The target was a ribbon-helix-helix domain-containing protein.

Target sequence: MCEIYSGAEVELFALKSKSVRIDGVVTSVRLEAVFWKVIEDIASESDISVAEFLTRIYNEVIEKRGEVGNFTSLLRVACTTYLNGGQRISLS

Starting antibody Fv, with each chain numbered sequentially: VH: DVQLQESGPSLVKPSQTLSLTCSVTGDDILLKFWSWIRKFPGNRLEYMGYVLLVSIAKYNPSLKSRISITRDTSKNQYYLDLNSVTTEDTATYYCANDQLDYWGQGTLVTVSA VL: DIVLTQSPATLSVTPGNSVSLSCRASQSVSSNLHWYQQKSHESPRLLIKYASTLESGIPSRFSGSGSGTDFTLSINSVETEDFGMYFCQQSKTRLYTFGGGTKLEIK

Computed backbone of the complex, before any changes:
């Protein structure tokens, strides 16, 4: 019981890096495992790959703002927004 | 405050495509889901679908082959296209945010010859 | 597809009296059930979110209860501005669904 719960908690914090090719440039994205899981859920719900999701959001930010800035921070906000607008977060 | 405004034709002929625009002010559409809803005569509401980040969309299965929801983040607008309309598509069309706490004023679209 | 059944279809009430509106879901939505008011020629207005949380700016005479499949919107001491349509909406799934509505009208 405790090891399973503690193992799940540690696994959620684990930093994972993934490389994404955007317009011919390979970009490394480093996020906590819990956010990768959320990104996987977003991509799966939308019937696209994680790589396709990351590429599309990167390009849309460029089109909107002219630059990306802190991409991992933007991705965490996107994950939080997704969870807040859906049924995966319960506070009661 | 977030404001949404629908725009587009009020009259569409059968078999044509109904195209509407939702203009959003007071919020950035980039990172949120954005919805289309319609209300039929007789006060029945139907959730038509949403557009997710980067123009990824999900649709009510009853509309799946006829509906497209897209967005243009540089204009802060998102769009509804409903193909092959019939008189049964006569309704008031609303755009709304992801949690449905902000709604546009609605636009009545009549499908008639 | 989660079907929401509202009852009654029409509810006639004298102002000052209290009423309860029912929404039943075809499967559990947990607390992911929300209530809206729509008056003639207006857009829907969120009243209650997550079964029982009153939206900011909504009068305290409105309250919500229930969980799972059975939900109730209560209006204590109905006022003349409360007449109109009331809808429930589930957010258990991302493709939301609405109930058929209850019309609240003056008796």
């Amino acid at each position: 019981m405790c090891e399973i719960y503690s193992g799940a908690e540690v696994e959620l914090f684990a930093l994972k890096s993934k490389s994404v090719r955007i317009d011919g440039v390979v970009t490394s994205v480093r996020l906590e495992a819990v956010f990768w899981k959320v990104i996987e859920d977003i991509a799966s719900e939308s019937d696209i790959s994680v790589a396709e999701f990351l590429t599309r959001i990167y390009n849309e930010v460029i089109e909107k703002r002219g630059e990306v800035g802190n991409f991992t921070s933007l991705l965490r906000v996107a994950c939080t927004t997704y969870l807040n607008g859906g049924q995966r977060i319960s506070l009661s | 405050d977030v404001q949404l405004q629908e725009s587009g034709p009020s009259l569409v002929k059968p078999s044509q495509t109904l195209s509407l625009t939702c203009s959003v002010t007071g919020d950035d559409i980039l990172l949120k889901f954005w919805s289309w809803i319609r209300k039929f005569p007789g006060n029945r509401l139907e959730y038509m679908g949403y557009v997710l980040l980067v123009s990824i969309a999900k649709y009510n299965p009853s509309l799946k082959s006829r509906i497209s929801i897209t967005r243009d983040t540089s204009k802060n607008q998102y769009y509804l296209d409903l193909n092959s309309v019939t008189t049964e598509d006569t309704a008031t069309y609303y755009c709304a945010n992801d949690q449905l706490d902000y709604w546009g004023q609605g636009t009545l679209v009549t499908v008639s010859a | 597809d989660i079907v929401l059944t509202q009852s009654p279809a029409t509810l006639s009430v004298t102002p000052g009296n209290s009423v309860s509106l029912s929404c039943r879901a075809s499967q559990s939505v947990s607390s992911n059930l929300h209530w809206y008011q729509q008056k003639s020629h207006e857009s829907p207005r969120l009243l209650i979110k997550y079964a029982s949380t009153l939206e900011s700016g909504i009068p305290s005479r409105f309250s919500g209860s229930g969980s799972g499949t059975d939900f109730t919107l209560s209006i204590n001491s109905v006022e003349t501005e409360d007449f109109g349509m009331y809808f429930c909406q589930q957010s258990k799934t991302r493709l939301y669904t609405f109930g058929g509505g209850t019309k609240l009208e003056i008796k």

All structures and effects on binding described here were computed, and none was measured experimentally.

## Trial 1: Heavy 50 and 56

Heavy Tyr50Arg and Ile56Thr changed a tyrosine hydrogen-bonded to target Glu45 and an isoleucine packed against target Ser46 and Ile48. With both introduced, predicted binding stayed about the same, and the starting design was retained. Arg50 found no stable partner, while Thr56 hydrogen-bonded to Ser46, so one polar contact may have offset the loss of another.

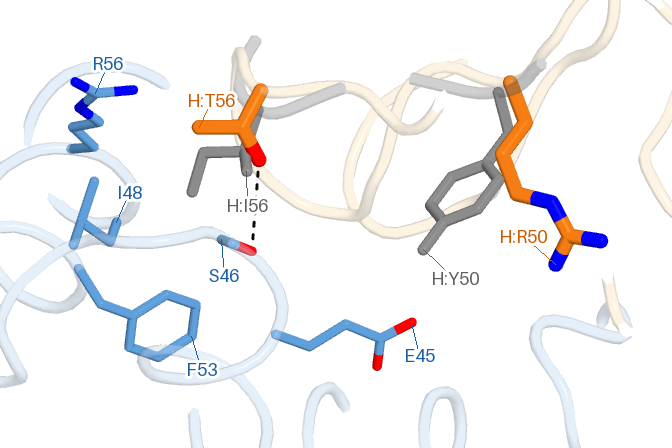
Heavy Ile56Thr and Tyr50Arg near target Glu45, Ser46 and Ile48, with old side chains gray, new ones orange and target residues blue. Only one of the repeated predictions is pictured each time, with dashes for its possible hydrogen bonds; the text goes by what most predictions agree on, which may be fewer bonds.

## Trial 2: Heavy 33 and 54

Heavy Phe33Leu and Val54Glu replaced residues lying against target Tyr82 and against target Arg56, Ile57 and Glu60, respectively. This variant was predicted to bind worse and was discarded. Its placement was too uncertain to assign contacts. A carboxylate near Ile57 and Glu60 could be unfavorable, but neither substitution was tested alone.

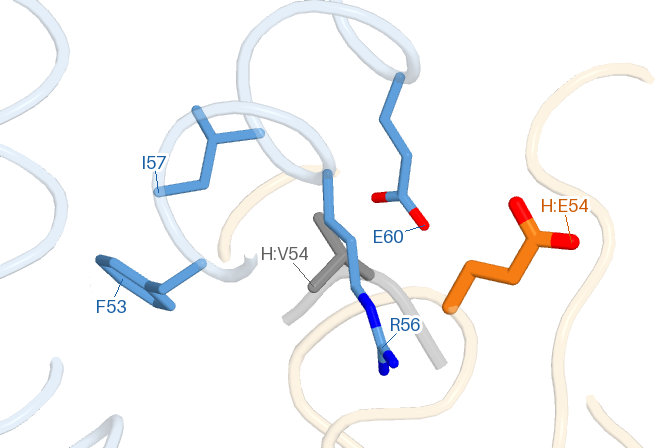
Heavy Val54Glu with target Phe53, Arg56, Ile57 and Glu60.

## Trial 3: Heavy 31, 53 and 99

Heavy Leu31Phe, Leu53Met and Gln99Ser were made together. On the target, Leu31 had touched Val77, Leu53 had touched Phe53 and Ala78, and Gln99 had grazed Asn84 and Gly85. Predicted binding improved, making this the best design so far. Phe31 reached target Ile57, Leu74 and Ala78, Met53 kept its predecessor's partners, and Ser99 brushed Gln87. Fuller coverage of the hydrophobic helical surface plausibly helped, although this trial could not apportion credit.

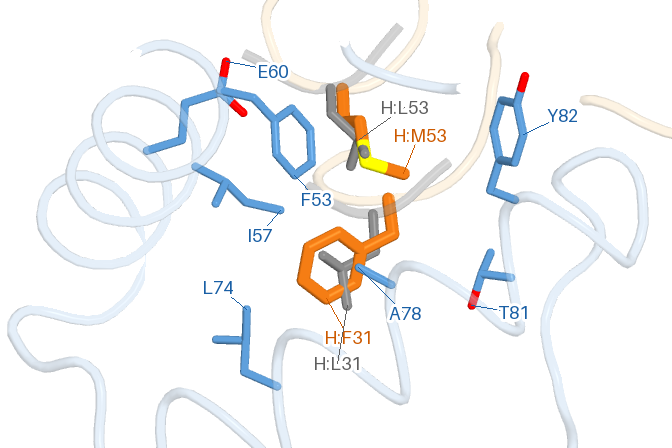
Heavy Leu31Phe and Leu53Met with target Phe53, Ile57, Leu74 and Ala78.

## Trial 4: Heavy 52 and 56

Heavy Leu52Glu and Ile56Gly altered side chains resting on target Tyr82 and on target Glu45 and Ser46, respectively. The predicted effect was detrimental, and the pair was dropped. Glu52 hydrogen-bonded to Ser46, while Gly56 only skimmed target Arg56. Lost packing, or added negative charge near Glu45, may have outweighed the new bond.

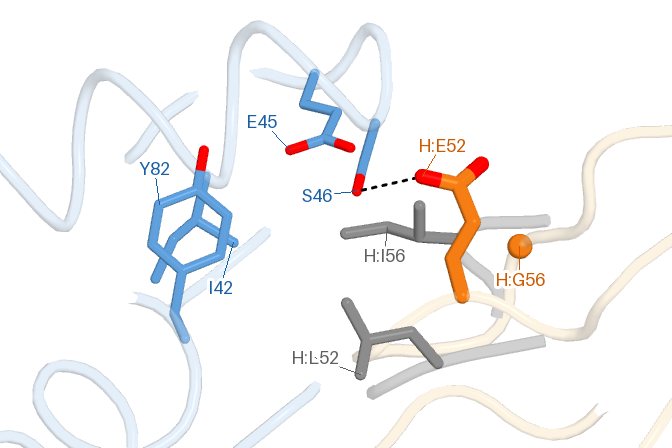
Heavy Leu52Glu and Ile56Gly with target Ile42, Glu45, Ser46 and Tyr82.

## Trial 5: Heavy 33, 55 and 98

Heavy Phe33Asn, Ser55Asn and Asp98Leu replaced residues that, in order, touched target Gly85, grazed Glu60 and touched Gly86. Incorporating them reduced predicted affinity, so none was kept. Asn33 met Gly86, while Asn55 and Leu98 made only marginal contacts, and heavy Asn76 lost its hydrogen bond to target Lys64. Removing the aromatic ring was one possible cause.

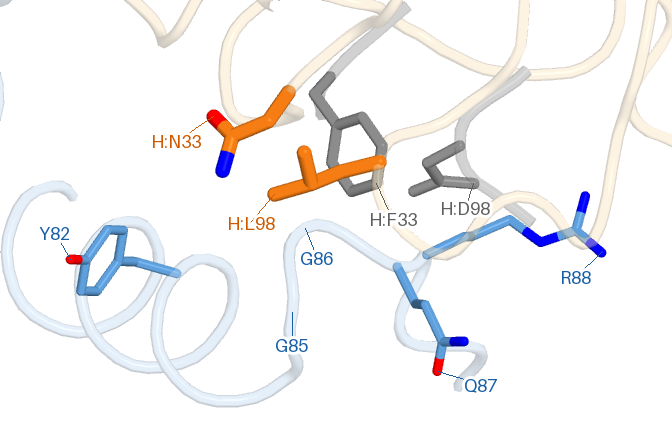
Heavy Phe33Asn and Asp98Leu beside target Gly85, Gly86 and Gln87.

## Trial 6: Heavy 27, 30 and 55

Heavy Asp27Asn, Leu30Met and Ser55Thr came next. Asp27 had formed a salt bridge with target Arg88, Leu30 had packed against target Glu60 and Val61, and Ser55 had grazed Glu60. Modeled binding weakened, and the variant was set aside. Asn27 had no stable contact, Met30 lay against Val61 and Lys64, and Thr55 brushed target Arg56. Losing the charge pair may have contributed.

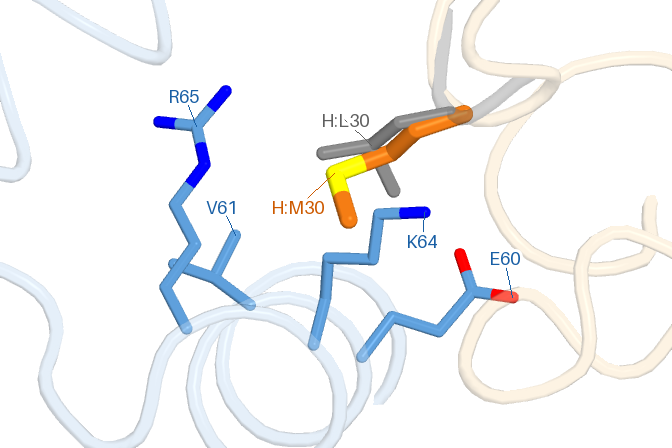
Heavy Leu30Met with target Glu60, Val61, Lys64 and Arg65.

## Trial 7: Heavy 31

Heavy Phe31Asn replaced the ring lying against target Ile57, Leu74 and Ala78. The variant was predicted to bind worse and was not retained. No reliable binding arrangement emerged. A small polar amide was probably a poor match for this nonpolar patch.

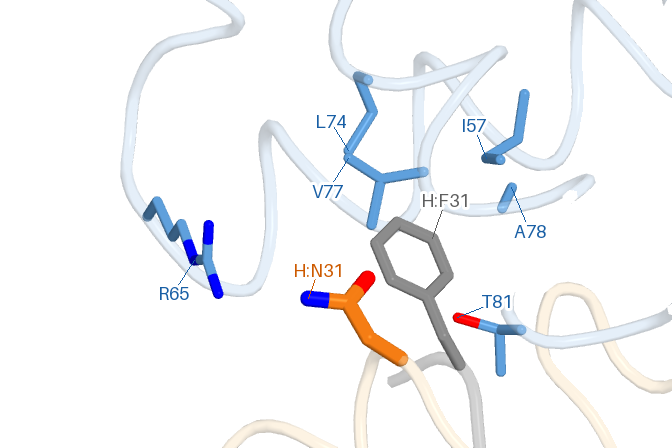
Heavy Phe31Asn with target Ile57, Leu74, Val77 and Ala78.

## Trial 8: Heavy 52

Heavy Leu52Asn changed the leucine packed against target Tyr82. Predicted binding improved, and this became the best design so far. Asn52 hydrogen-bonded to target Ser46, heavy Met53 gained target Ile42 and Tyr82, and heavy Phe31 gained target Val61, although some other contacts lapsed. The neutral amide may have suited the serine while letting its neighbors pack more fully.

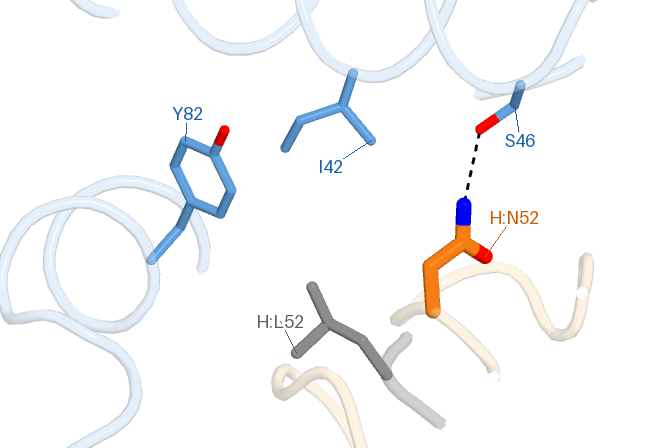
Heavy Leu52Asn with target Ile42, Ser46 and Tyr82.

## Trial 9: Heavy 55 and 98

Heavy Ser55Asn and Asp98Thr replaced a serine then hydrogen-bonded to target Glu60 and an aspartate grazing target Gly85. The predicted effect was favorable, and both were carried forward. Asn55 made only glancing contacts, but Thr98 packed against target Gly86 and Gln87, and heavy Lys32 shifted onto Gln87 and Arg88. Closer engagement of this target loop offered a likely explanation.

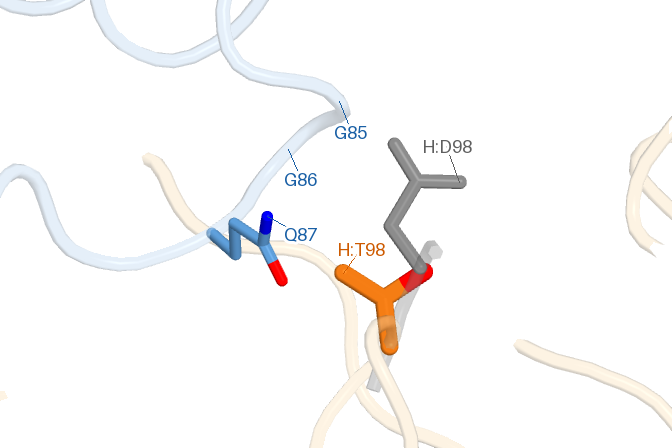
Heavy Asp98Thr with target Gly85, Gly86 and Gln87.

## Trial 10: Light 50 and 92

Light Tyr50Thr and Lys92Arg changed two residues without stable target contacts. Incorporating them left predicted affinity essentially unaltered, and neither was adopted. The new side chains also made no lasting contact, consistent with positions outside the interface.

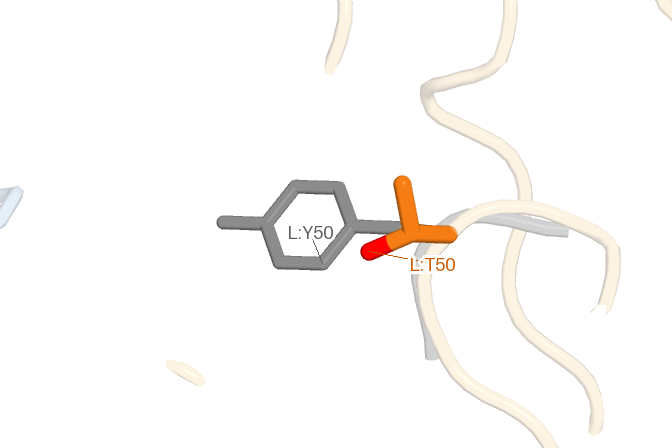
Light Tyr50Thr, with no target residue close enough to draw.

## Trial 11: Heavy 32, 53 and 55

Heavy Lys32Tyr, Met53Leu and Asn55Ser were combined. On the target, Lys32 had touched Gln87 and Arg88, Met53 had spanned Phe53, Ile57, Ala78 and Tyr82, and Asn55 had grazed Arg56 and Glu60. Predicted binding weakened greatly, and the set was rejected. Tyr32 added target Thr81 and Ser55 hydrogen-bonded to Glu60, but Leu53 retained only Ala78. Branched leucine may have lacked methionine's flexible reach, though its effect was not isolated.

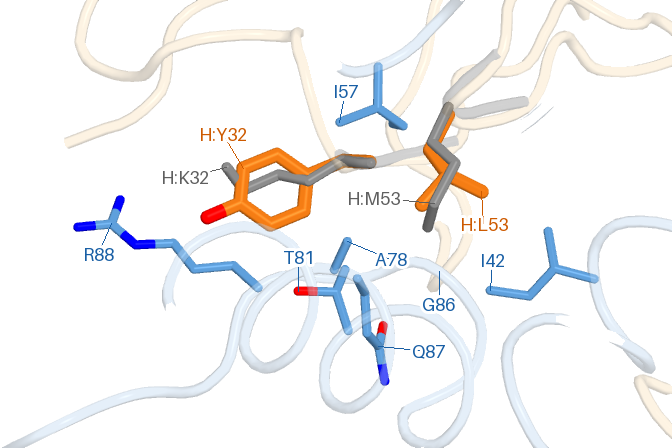
Heavy Met53Leu and Lys32Tyr with target Ile57, Ala78, Thr81, Gln87 and Arg88.

## Trial 12: Heavy 33 and 99

Heavy Phe33Met and Ser99Lys altered two contacts with the target loop. Phe33 had packed against target Tyr82 and Gly86, with a backbone hydrogen bond to the latter, and Ser99 had hydrogen-bonded to target Gln87. The variant was predicted to bind worse and was discarded. Met33 kept Gly86 but lost Tyr82, while Lys99 hydrogen-bonded to Asn84 instead. The new loop contacts apparently did not compensate for those lost.

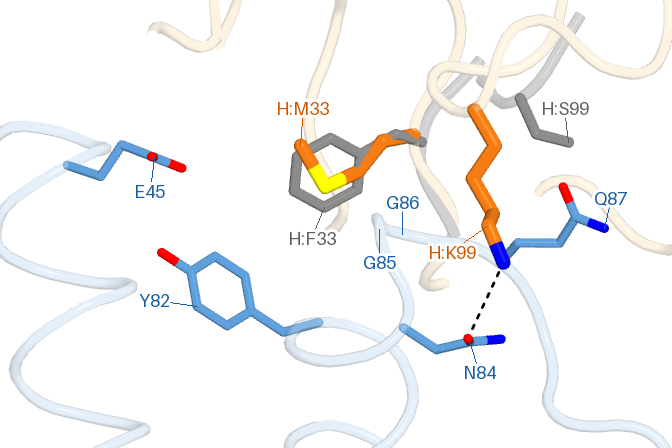
Heavy Phe33Met and Ser99Lys with target Tyr82, Asn84, Gly86 and Gln87.

## Trial 13: Light 92

Light Lys92Arg was tested alone, at a position with no stable target contact. Predicted binding remained comparable, and the lysine stayed. Arginine preserved the charge and likewise found no partner.

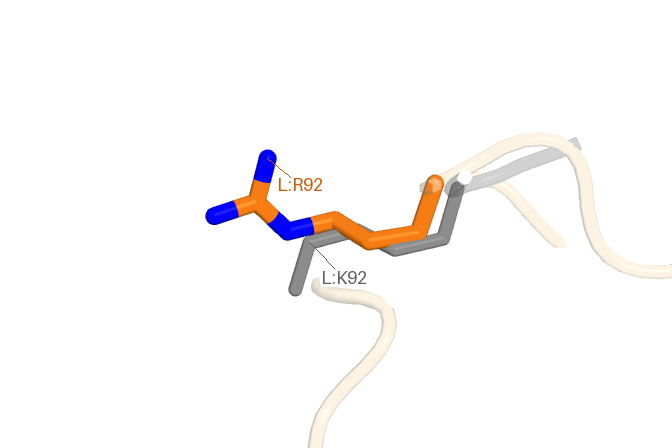
Light Lys92Arg, with no target residue near enough to show.

## Trial 14: Heavy 33

Heavy Phe33Tyr added a hydroxyl to the ring touching target Tyr82 and Gly86. The predicted effect was neutral, so phenylalanine was retained. Tyr33 kept the Gly86 contacts and exchanged Tyr82 packing for a hydrogen bond to target Glu45, apparently an even trade.

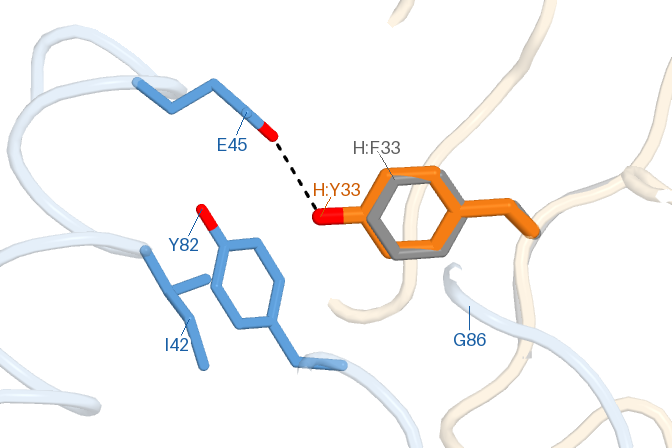
Heavy Phe33Tyr with target Glu45, Tyr82 and Gly86.

## Trial 15: Heavy 31

Heavy Phe31Leu restored the starting residue where the ring now touched target Ile57, Val61, Leu74, Val77, Ala78 and Thr81. Incorporating it reduced predicted affinity, and it was dropped. Leu31 reached only Ile57 and Leu74. Together with the asparagine result, this suggested that the patch favored a broad side chain as well as a nonpolar one.

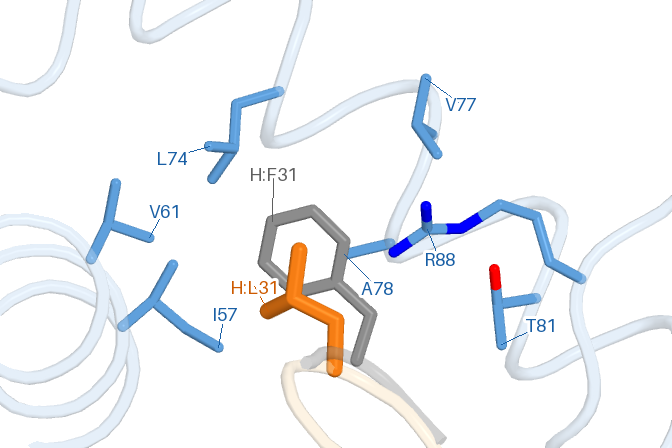
Heavy Phe31Leu with target Ile57, Val61, Leu74, Val77, Ala78 and Thr81.

## Trial 16: Heavy 98

Heavy Thr98Asp reverted the threonine packed against target Gly86 and Gln87. Modeled binding weakened, so threonine stayed. Asp98 touched Gly85 instead, and heavy Phe31 lost target Val77 and Thr81. This isolated a benefit of threonine over aspartate, perhaps because a compact, uncharged side chain fitted the loop better.

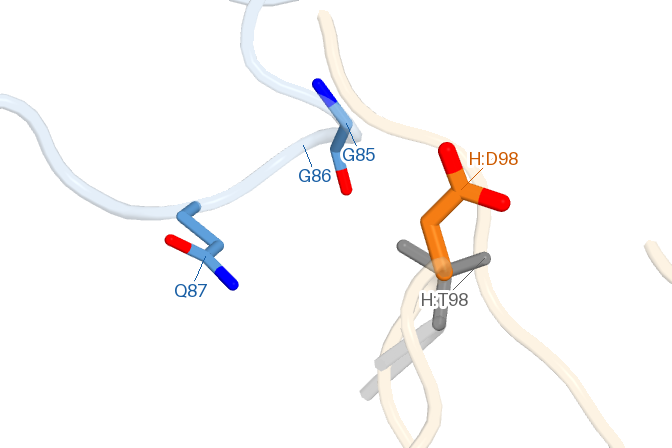
Heavy Thr98Asp with target Gly85, Gly86 and Gln87.

## Trial 17: Heavy 52

Heavy Asn52Thr replaced the asparagine hydrogen-bonded to target Ser46. The variant was predicted to bind far worse and was rejected. Thr52 still bonded to Ser46, so that bond alone could not account for asparagine's advantage. Heavy Phe31 lost target Val77 and Thr81, hinting that the branched threonine disturbed nearby packing, but the contacts did not explain so large a decline.

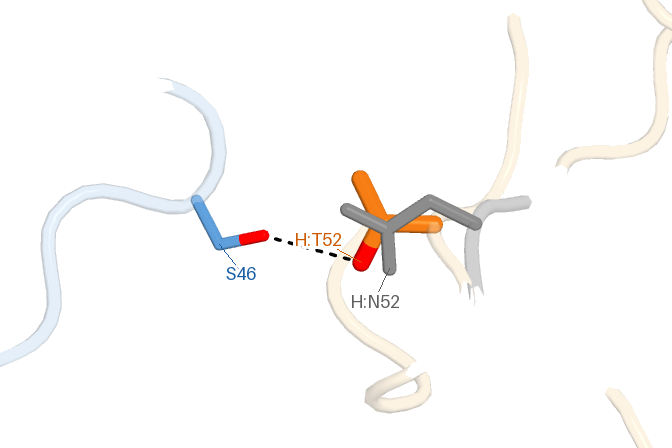
Heavy Asn52Thr with target Ser46.

## What the target favored

The best design overall came from trial 9 and carried heavy Leu31Phe, Leu52Asn, Leu53Met, Ser55Asn, Asp98Thr and Gln99Ser. It was predicted to bind far better than the start, with a confidently modeled interface.

Final sequence: VH: DVQLQESGPSLVKPSQTLSLTCSVTGDDILFKFWSWIRKFPGNRLEYMGYVNMVNIAKYNPSLKSRISITRDTSKNQYYLDLNSVTTEDTATYYCANTSLDYWGQGTLVTVSA VL: DIVLTQSPATLSVTPGNSVSLSCRASQSVSSNLHWYQQKSHESPRLLIKYASTLESGIPSRFSGSGSGTDFTLSINSVETEDFGMYFCQQSKTRLYTFGGGTKLEIK

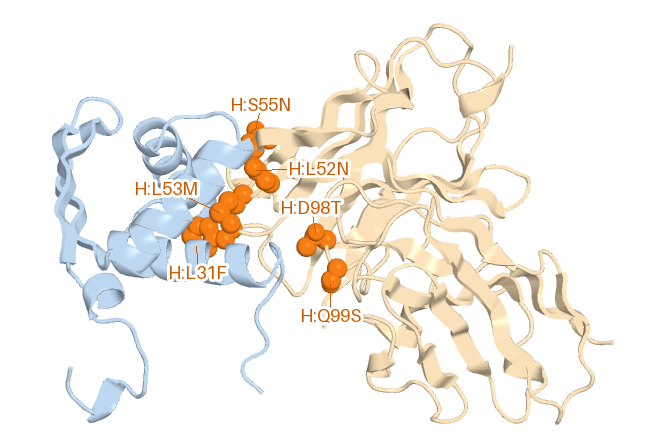
The final complex, with the target pale blue, the binder pale orange and side chains that differ from the start as orange spheres.

The predictions favored broad hydrophobic coverage of the target helices around Ile57 and Ala78, with phenylalanine at heavy 31 and, less certainly, methionine at heavy 53 and valine at heavy 54. Heavy 52 did best as asparagine facing target Ser46. Along the target's Gly86 to Arg88 loop, they favored phenylalanine or tyrosine at heavy 33, threonine at heavy 98 and possibly serine at heavy 99. Salt bridges surrounded this core, though none was tested alone: heavy Asp28 with target Lys64 and Arg65, heavy Lys58 with target Asp47, heavy Arg71 with target Glu60, and light Arg94 with target Glu45.

The predictions argued against smaller or polar residues at heavy 31, threonine at heavy 52, aspartate at heavy 98 and, from combined substitutions only, removing the ring at heavy 33. They offered no gain from the changes tried at light 50 and 92, away from the target.